User: The target is Beta/Gamma crystallin from Pseudomonadota: MKAKCCFMALGVGLSTPAFADAGARHANAIERITTRGGTAKSEDPRIHCDSLRIDEKRVRYFLRHARSSSQFNYARAYETGSCSASAVVRFKGGREFRLAIDDGTGWGTTESKRSVSYLYCEACTDLLEPDFDFKEPASP

The starting antibody Fv, numbered sequentially along each chain, is: VH: QVQLVQSGAEVKKPGSSVKVSCKASGYNFLTKVISWVRQAPGQGLEWIGGIYARYGTTNYNAKFQGRVTITVDKSTTTAYMELSSLRSEDTAVYFCAREVYKGAQPNMDVWGQGTTVTVSS VL: DIQMTQSPSSLSASVGDRVTITCKASQSIYNWLAWYQQKPGKAPKFLIYAADNLESGVPDRFSGSGSGTDFTLTISSLQPEDFATYFCQQLFSKPFTFGQGTKLEIK

Structure prediction before any mutation:
Amino acid sequence: MKAKCCFMALGVGLSTPAFADAGARHANAIERITTRGGTAKSEDPRIHCDSLRIDEKRVRYFLRHARSSSQFNYARAYETGSCSASAVVRFKGGREFRLAIDDGTGWGTTESKRSVSYLYCEACTDLLEPDFDFKEPASP
Amino acid sequence: QVQLVQSGAEVKKPGSSVKVSCKASGYNFLTKVISWVRQAPGQGLEWIGGIYARYGTTNYNAKFQGRVTITVDKSTTTAYMELSSLRSEDTAVYFCAREVYKGAQPNMDVWGQGTTVTVSS
Amino acid sequence: DIQMTQSPSSLSASVGDRVTITCKASQSIYNWLAWYQQKPGKAPKFLIYAADNLESGVPDRFSGSGSGTDFTLTISSLQPEDFATYFCQQLFSKPFTFGQGTKLEIK
Repeated sequence: MKAKCCFMALGVGLSTPAFADAGARHANAIERITTRGGTAKSEDPRIHCDSLRIDEKRVRYFLRHARSSSQFNYARAYETGSCSASAVVRFKGGREFRLAIDDGTGWGTTESKRSVSYLYCEACTDLLEPDFDFKEPASP
Repeated sequence: QVQLVQSGAEVKKPGSSVKVSCKASGYNFLTKVISWVRQAPGQGLEWIGGIYARYGTTNYNAKFQGRVTITVDKSTTTAYMELSSLRSEDTAVYFCAREVYKGAQPNMDVWGQGTTVTVSS
Repeated sequence: DIQMTQSPSSLSASVGDRVTITCKASQSIYNWLAWYQQKPGKAPKFLIYAADNLESGVPDRFSGSGSGTDFTLTISSLQPEDFATYFCQQLFSKPFTFGQGTKLEIK
């Protein structure tokens, strides 16, 4: 088994604006957003996530403001057992992915049959809080 | 406004323990990590560890592993750091700080006022 | 552990001067670096995150630059309230280590 190449500085981020180009088209073409129960879950069943919320408005906000990043950057932010909320996002034309939004970090992932993407939303660190303020973030 | 208020100064004998409190206000305590950092007299800053308040999950600097316990009380929005088997080298100002994600990275954006712990015989 | 080394250890300057403080990491930390200001008897004050992003409320005479192992904090026009010790911190790998500090004194 070949060892992972540590001297590759993969962590700087292969950043392109998430959905600034292709994502904006997909966000406008969203047919359906499905959330199961509207709450978050943890890998550790003893951790209670029921105070956290996911809904269509939160999913649209995340996708609108997120930027793409890398698995390397995401892995450094991930905490085992953290609450995460998911939704299935279906587009006109039949494409879909599962979106998972992590509590407290602004990070999320998309998973489709073929690929995984790693997304970061600066304005979204508190997104799963029930009283989140959906104010538009300042443009960079 | 976000504020972290720490317990008062402590004078301790070698071999004893100290427990410092950090009361958080002005934000949702459950959503952020509280870290502990110390500063010995005339020295730099040293990270001790932290706790994610919602989950109670901790990370410790290996230097303190086995001697430090960081806990939270969610009902009082208070974090605690307990350091046992105290030595004179543990004399320092102990700070709590809130970790938040900015620029896709953890950062310590708000700090408590510090708690002086003096270990002497 | 990642060691953070600051230069210089102390620095004397006059009001209005441009001041540069450097911080070097023992291995690449990419841009996972923060800067703090600490006045005697006070807690550190958060200045800069991700090497070059200014925290809200910090005067724009402060700036940061660098990536990888070499980082710089610059104060473009020193003010009397800028007397302090400055620390860098890496947040790339636990334990989150700090530089030893740079004391900035007025002439």

All structures and shifts in binding are computed predictions, with no measurement to confirm them.

The first mutant is light-chain W32→F, at a tryptophan that rests against target R76. Determine whether binding rises.

Advisor: No, it is predicted to fall, so the starting design remains the incumbent. The mutant has no reliable modelled placement, leaving its contacts unknown. The smaller ring may offer the arginine too little surface.

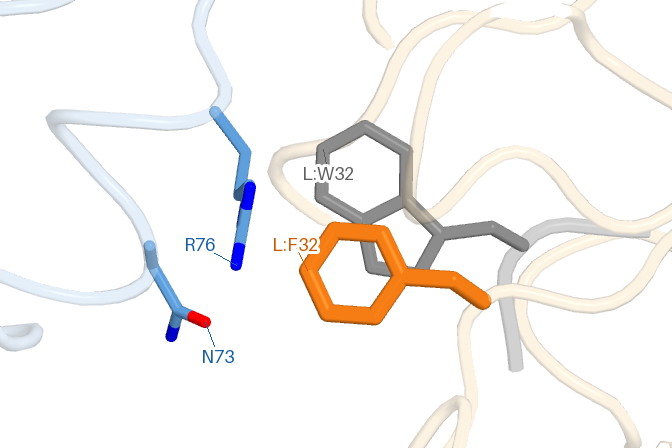
Light-chain W32→F is shown by target N73 and R76, with the old side chain gray, the new one orange and target residues blue. Throughout, dashed lines are the polar contacts of just the one model drawn; a bond that most other predictions lack is treated as absent in the text.

User: Heavy-chain T31 lies against target E129, and the backbone of heavy-chain G103 hydrogen-bonds to target E122. Could T31→I/G103→A weaken the interaction?

Advisor: Yes, it likely weakens it greatly, and the pair is dropped. No dependable complex emerges. Isoleucine puts a greasy group near a carboxylate and alanine restricts the loop's backbone, but their effects cannot be separated.

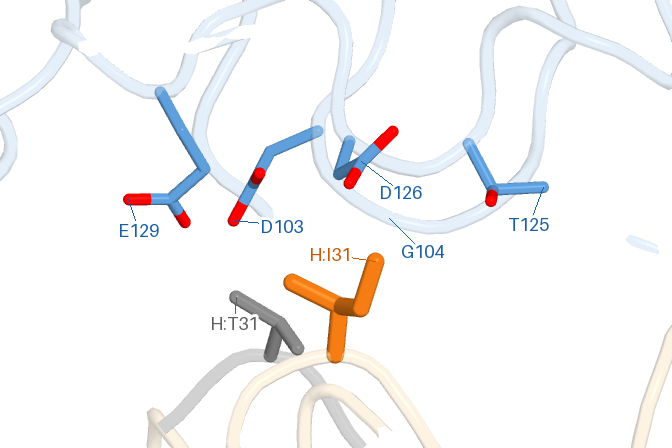
Heavy-chain T31→I is shown with target D103, D126 and E129.

User: Light-chain F92 sits against target F72 and R76, and its backbone hydrogen-bonds to that arginine. Classify F92→R as affinity-enhancing, affinity-reducing or neutral.

Advisor: Strongly affinity-reducing, by prediction, so the incumbent stays. The new geometry is uncertain, but a positive charge plausibly suits neither the nonpolar ring of target F72 nor the like charge of target R76.

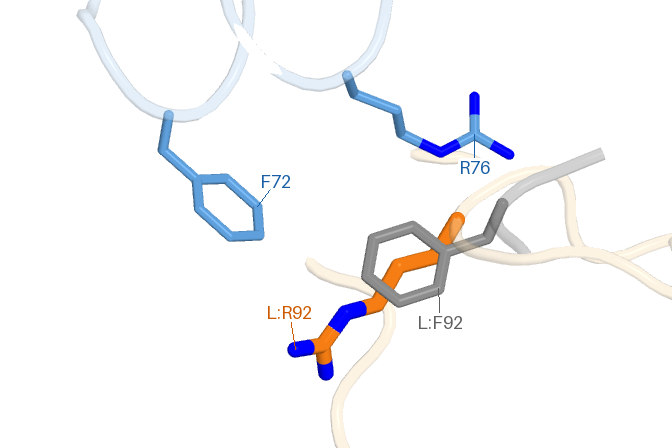
Light-chain F92→R is shown with target F72 and R76.

User: Light-chain S93 only grazes target R76. Does binding rise after S93→N?

Advisor: No, it is expected to stay flat, and serine is retained. The longer asparagine forms a hydrogen bond to target R76. That bond may do little more than replace those both groups would make with water.

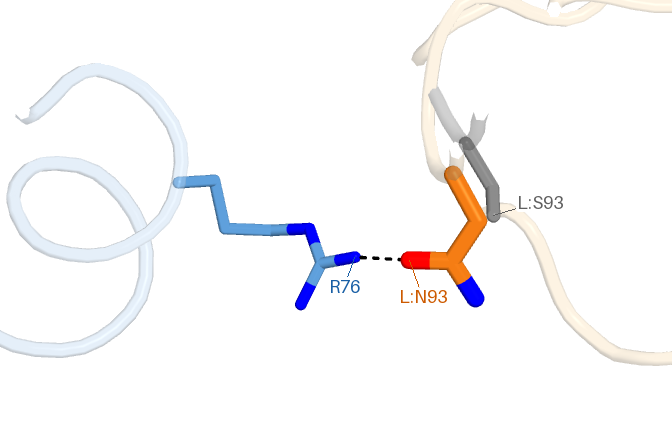
Light-chain S93→N is shown beside target R76.

User: Could heavy-chain T31→V, at the threonine touching target E129, weaken the interaction?

Advisor: Yes, the prediction is weaker binding, so threonine stays. The mutant cannot be placed with confidence. Valine has nearly the same shape with a methyl in place of the hydroxyl, which suggests that the hydroxyl matters beside this acidic patch.

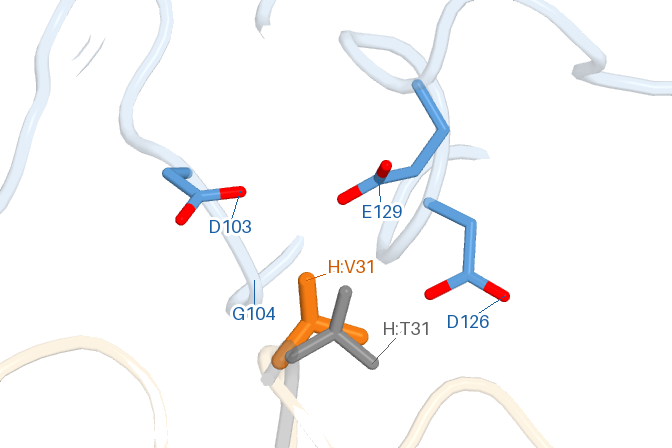
Heavy-chain T31→V is shown near target D103, D126 and E129.

User: Light-chain K94 forms a salt bridge with target E79. Is K94→Y affinity-enhancing, affinity-reducing or neutral?

Advisor: It is predicted to be affinity-reducing by a wide margin and is discarded. There is no trustworthy structure to inspect, but tyrosine cannot supply the positive charge that target E79 appears to favor, and its ring may be hard to accommodate.

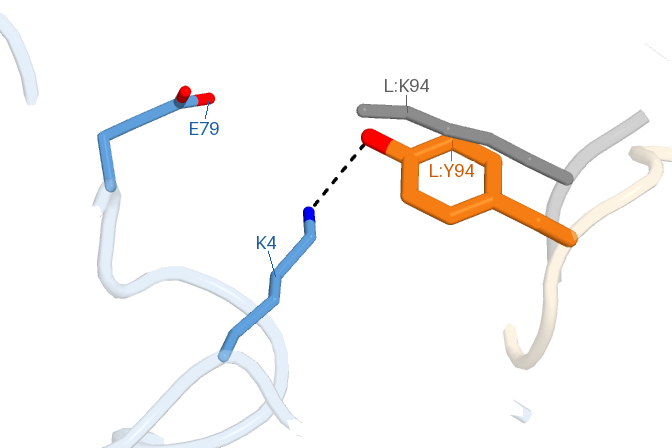
Light-chain K94→Y is shown with target K4 and E79.

User: Return to light-chain F92, with its ring against target F72 and R76 and its backbone bonded to the latter. Determine whether binding rises after F92→M.

Advisor: No, computed binding is about level, and the incumbent keeps phenylalanine. Methionine still leans on target R76, though the contact with target F72 and the backbone bond disappear. Given the arginine result, a sizeable nonpolar side chain seems more important here than an aromatic ring.

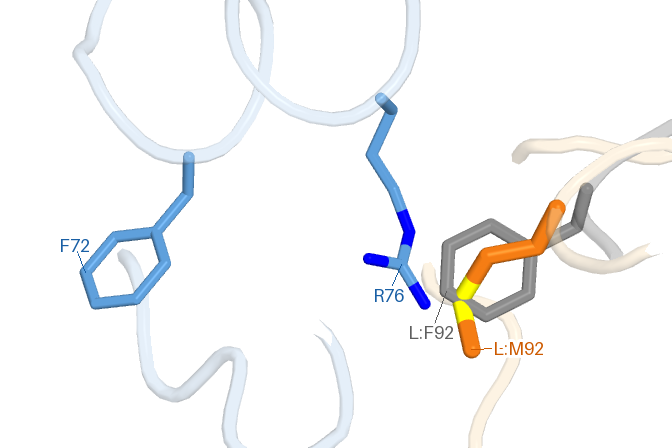
Light-chain F92→M is shown beside target F72 and R76.

User: Could heavy-chain T31→D weaken the interaction, given that the threonine rests on target E129?

Advisor: Yes, it likely weakens it severely, so the change is rejected. No clear binding arrangement is predicted. Aspartate probably repels target E129 and nearby D126. Together with valine, this points to a need for a polar but uncharged residue.

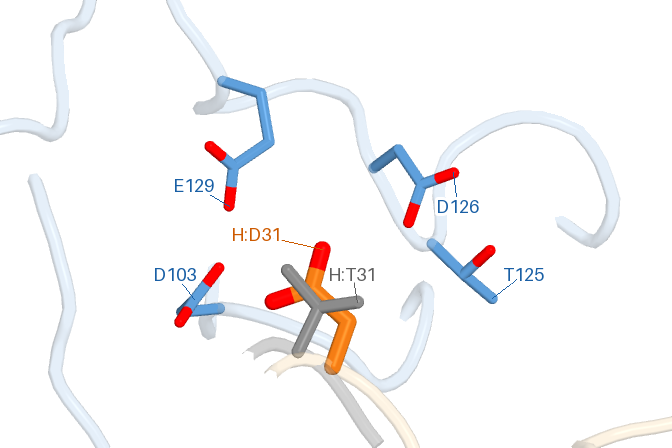
Heavy-chain T31→D is shown among target D103, T125, D126 and E129.

User: Heavy-chain A104, in CDR-H3, touches target W107 and Y120, with a backbone hydrogen bond to the tyrosine. How would you classify A104→G?

Advisor: Strongly affinity-enhancing in the prediction, and it becomes the incumbent. The glycine backbone hydrogen-bonds to target W107 in place of alanine's contacts. Elsewhere, heavy-chain Y101 gains a hydrogen bond to target E79, and light-chain W32 reaches target A77. Removing the methyl probably lets the loop settle more comfortably against the aromatic residues of the target's strands, helping other parts of the site to close up.

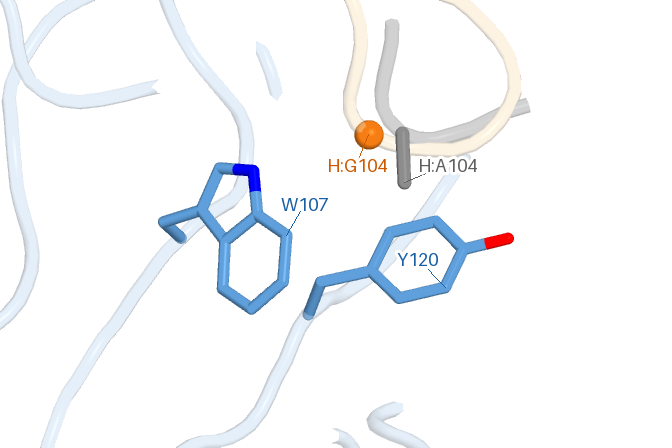
Heavy-chain A104→G is shown with target W107 and Y120.

User: Heavy-chain Y55 nestles against target I47, S82 and C83, hydrogen-bonding to the C83 backbone and to target D103. Heavy-chain G104 has its backbone bond to target W107. Does binding rise after Y55→N/G104→I?

Advisor: No, it is predicted to fall steeply, and neither change is kept. The contacts cannot be reliably modelled. Asparagine may be too short to fill the tyrosine's place, and isoleucine may crowd a spot where even alanine seems large. Either could account for the loss.

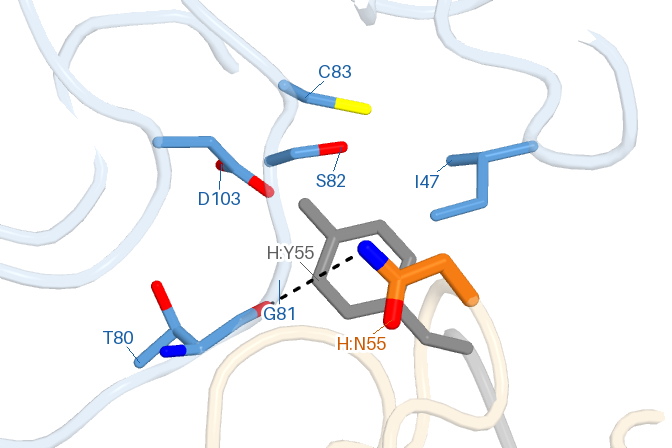
Heavy-chain Y55→N is shown with target I47, S82, C83 and D103.

User: Heavy-chain Y101 lies against target A77, E79 and T105, with hydrogen bonds to the A77 backbone and to E79. Could Y101→L weaken the interaction?

Advisor: Yes, it should weaken it sharply, so tyrosine stays. Leucine contacts target Y78, T105 and Y120 instead, and the antibody shifts position. Heavy-chain T31 leaves target E129 to touch target G104 and hydrogen-bond to target D126. Heavy-chain R54 and G104 lose their bonds to target S51 and W107, respectively. Tyrosine's ring and hydroxyl apparently help hold the wider interface in register.

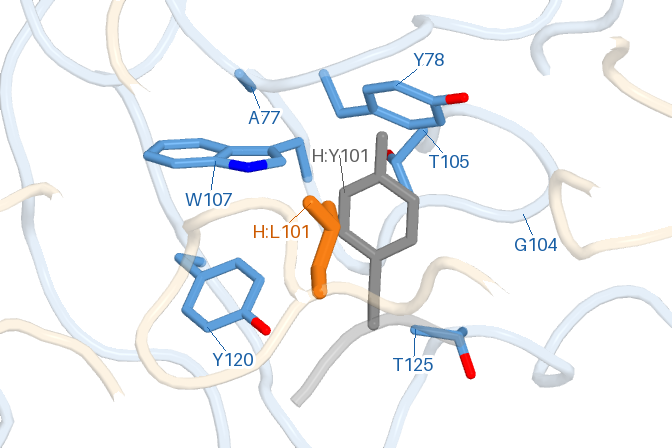
Heavy-chain Y101→L is shown among target A77, Y78, T105 and Y120.

User: Heavy-chain V33 has no consistent contact with the target. Classify V33→R by its effect on affinity.

Advisor: It is predicted to be affinity-enhancing, and this mutant becomes the incumbent. Arginine makes a salt bridge with target E79, while heavy-chain Y52 loses a hydrogen bond to target D103. The long, positive side chain reaches a carboxylate that valine cannot, which seems to outweigh that loss.

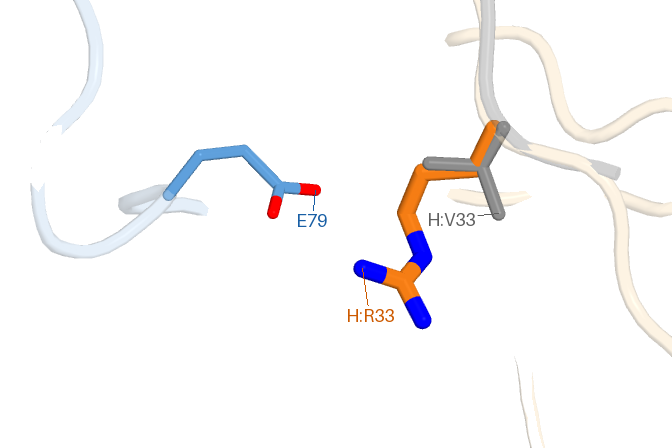
Heavy-chain V33→R is shown beside target E79.

User: Heavy-chain T57 just brushes target I47, and light-chain W32 now covers target R76 and A77. Determine whether binding rises after heavy-chain T57→L/light-chain W32→F.

Advisor: No, it is expected to fall, and the incumbent stands. Leucine touches target G81, phenylalanine retains only target R76, and heavy-chain R54 loses contact with target L52. The earlier result makes the smaller ring a suspect, though this pair does not isolate it.

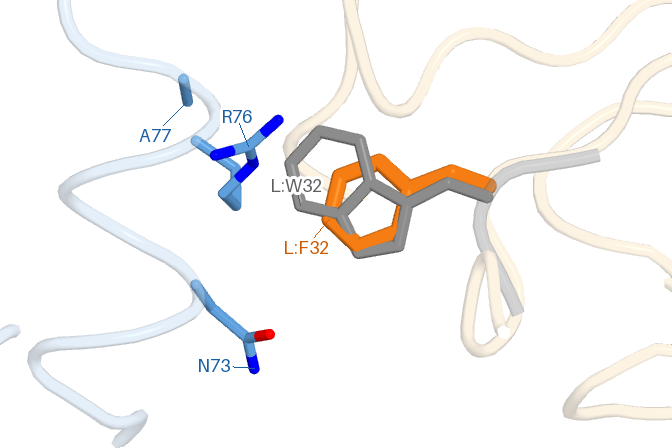
Light-chain W32→F, one change of the pair, is shown with target N73, R76 and A77.

User: Could light-chain W32→F alone weaken this incumbent, where tryptophan spans target R76 and A77?

Advisor: Yes, it likely does, so tryptophan is retained. Phenylalanine again meets target R76 but misses A77, suggesting that the broader indole is needed to cover this stretch of helix. The predicted loss occurs without heavy-chain T57→L, whose own effect remains unknown.

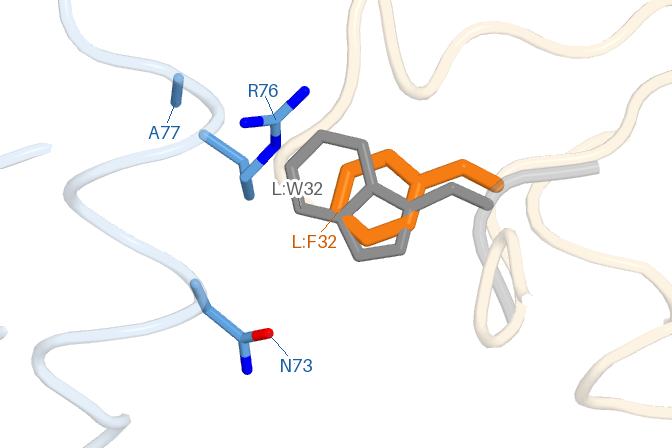
Light-chain W32→F alone is shown with target N73, R76 and A77.

User: Heavy-chain Y55 still contacts target I47, S82 and C83 and bonds to the C83 backbone and target D103. The heavy-chain G103 backbone bonds to target E122. How does Y55→R/G103→Y classify?

Advisor: As heavily affinity-reducing, by prediction, so both changes are dropped. Arginine lies along target I47, G81 and S82 and pairs with target E79, but lacks the old hydrogen bonds. The new tyrosine preserves the backbone bond to target E122. Heavy-chain Y52 regains its bond to target D103 and loses contact with target E79. Removing heavy-chain Y55 may cost more than a salt bridge repays, although replacing the flexible glycine could also hurt.

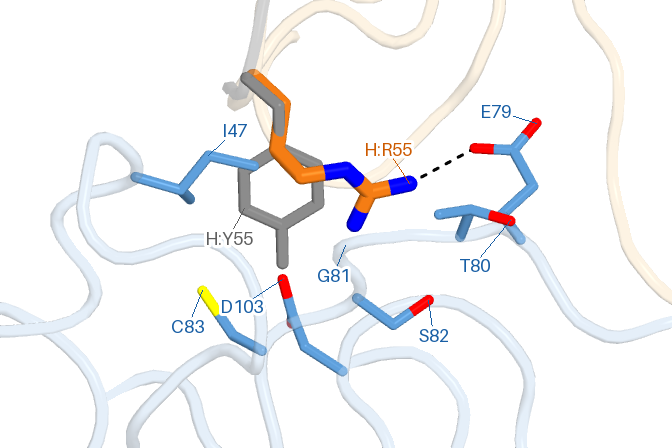
Heavy-chain Y55→R is shown among target I47, E79, G81, S82, C83 and D103.

User: Heavy-chain Y52 touches target E79 and hydrogen-bonds to the backbone of target D103, while heavy-chain A53 makes no lasting target contact. Does binding rise after Y52→K/A53→S?

Advisor: Yes, it is predicted to rise, and both changes enter the incumbent. Lysine forms a salt bridge with target E79, while heavy-chain R33 loses its own. Serine has no regular partner on the target. Lysine may be better placed to pair with the glutamate, but serine could influence the loop's shape, so neither earns the credit alone.

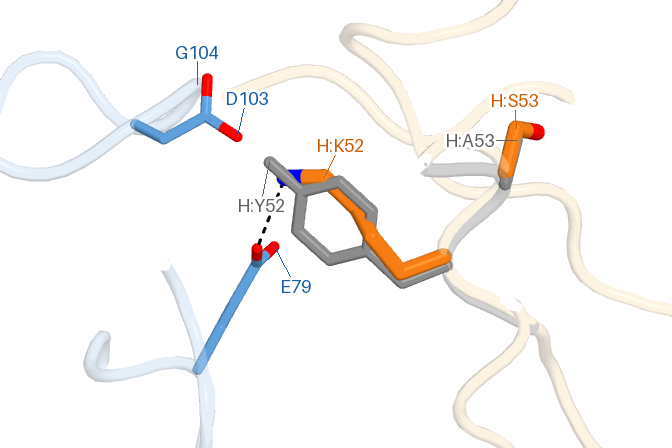
Heavy-chain Y52→K/A53→S is shown with target E79, D103 and G104.

User: Light-chain D52 has no persistent contact with the target. Could D52→S weaken the interaction?

Advisor: Unlikely; predicted binding stays similar, and the incumbent keeps aspartate. Serine does not engage the target either, so this position is probably too remote for the lost charge to matter.

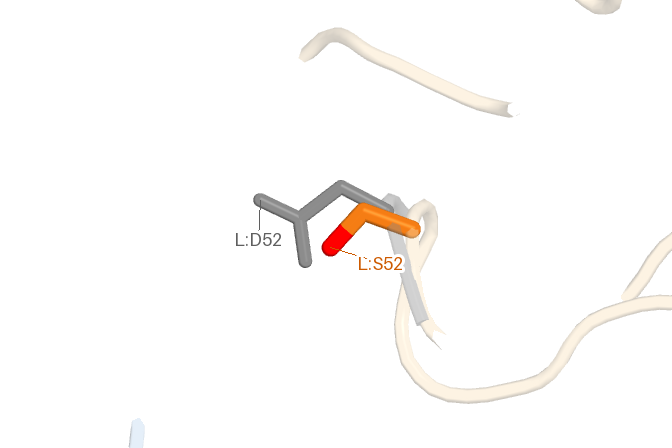
Light-chain D52→S is shown with no target residue near enough to draw.

User: Which design is best overall, and what does this target want from a binder?

Advisor: The best carries heavy-chain V33→R/Y52→K/A53→S/A104→G with the original light chain. Its interface is confidently modelled, and it is predicted to bind far better than the start.

Its sequence is: VH: QVQLVQSGAEVKKPGSSVKVSCKASGYNFLTKRISWVRQAPGQGLEWIGGIKSRYGTTNYNAKFQGRVTITVDKSTTTAYMELSSLRSEDTAVYFCAREVYKGGQPNMDVWGQGTTVTVSS VL: DIQMTQSPSSLSASVGDRVTITCKASQSIYNWLAWYQQKPGKAPKFLIYAADNLESGVPDRFSGSGSGTDFTLTISSLQPEDFATYFCQQLFSKPFTFGQGTKLEIK

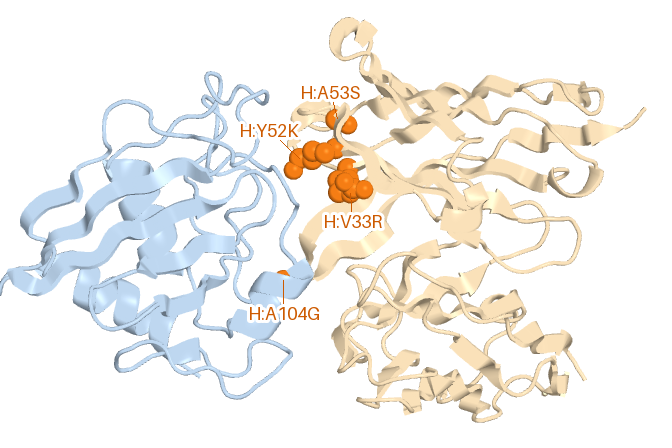
The whole final complex is shown with the target pale blue, the binder pale orange and side chains that differ from the start as orange spheres.

The predictions favor positive and hydrogen-bonding side chains facing the target's acidic loops. Target E79 pairs with heavy-chain K52, with heavy-chain R33 alongside. Light-chain K94 appears important there at the start, although its bridge is absent from the final model. Heavy-chain K32 pairs with target D126, R54 with target D103 and E129, and N28 hydrogen-bonds to target E129, though no mutant tests these. Heavy-chain position 31 prefers threonine's small, neutral hydroxyl, which ends up bonded to target D126.

They also favor tyrosines that combine close packing with hydrogen bonds, at heavy-chain 101 and, on evidence from paired changes only, heavy-chain 55. Glycine suits heavy-chain 104, whose backbone bonds to target W107 and Y120 in the final model. The target's helical residues F72, R76 and A77 call for broad nonpolar surfaces, supplied by light-chain Y30, W32 and F92, with methionine tolerated at 92.

The predictions argue against an acidic or purely hydrophobic residue at heavy-chain 31, bulk at heavy-chain 104, replacing the tyrosine at heavy-chain 55 or 101, a smaller ring at light-chain 32, arginine at light-chain 92 and tyrosine at light-chain 94. Added positive charge is expected to help where it reaches a target carboxylate while leaving those aromatic anchors in place.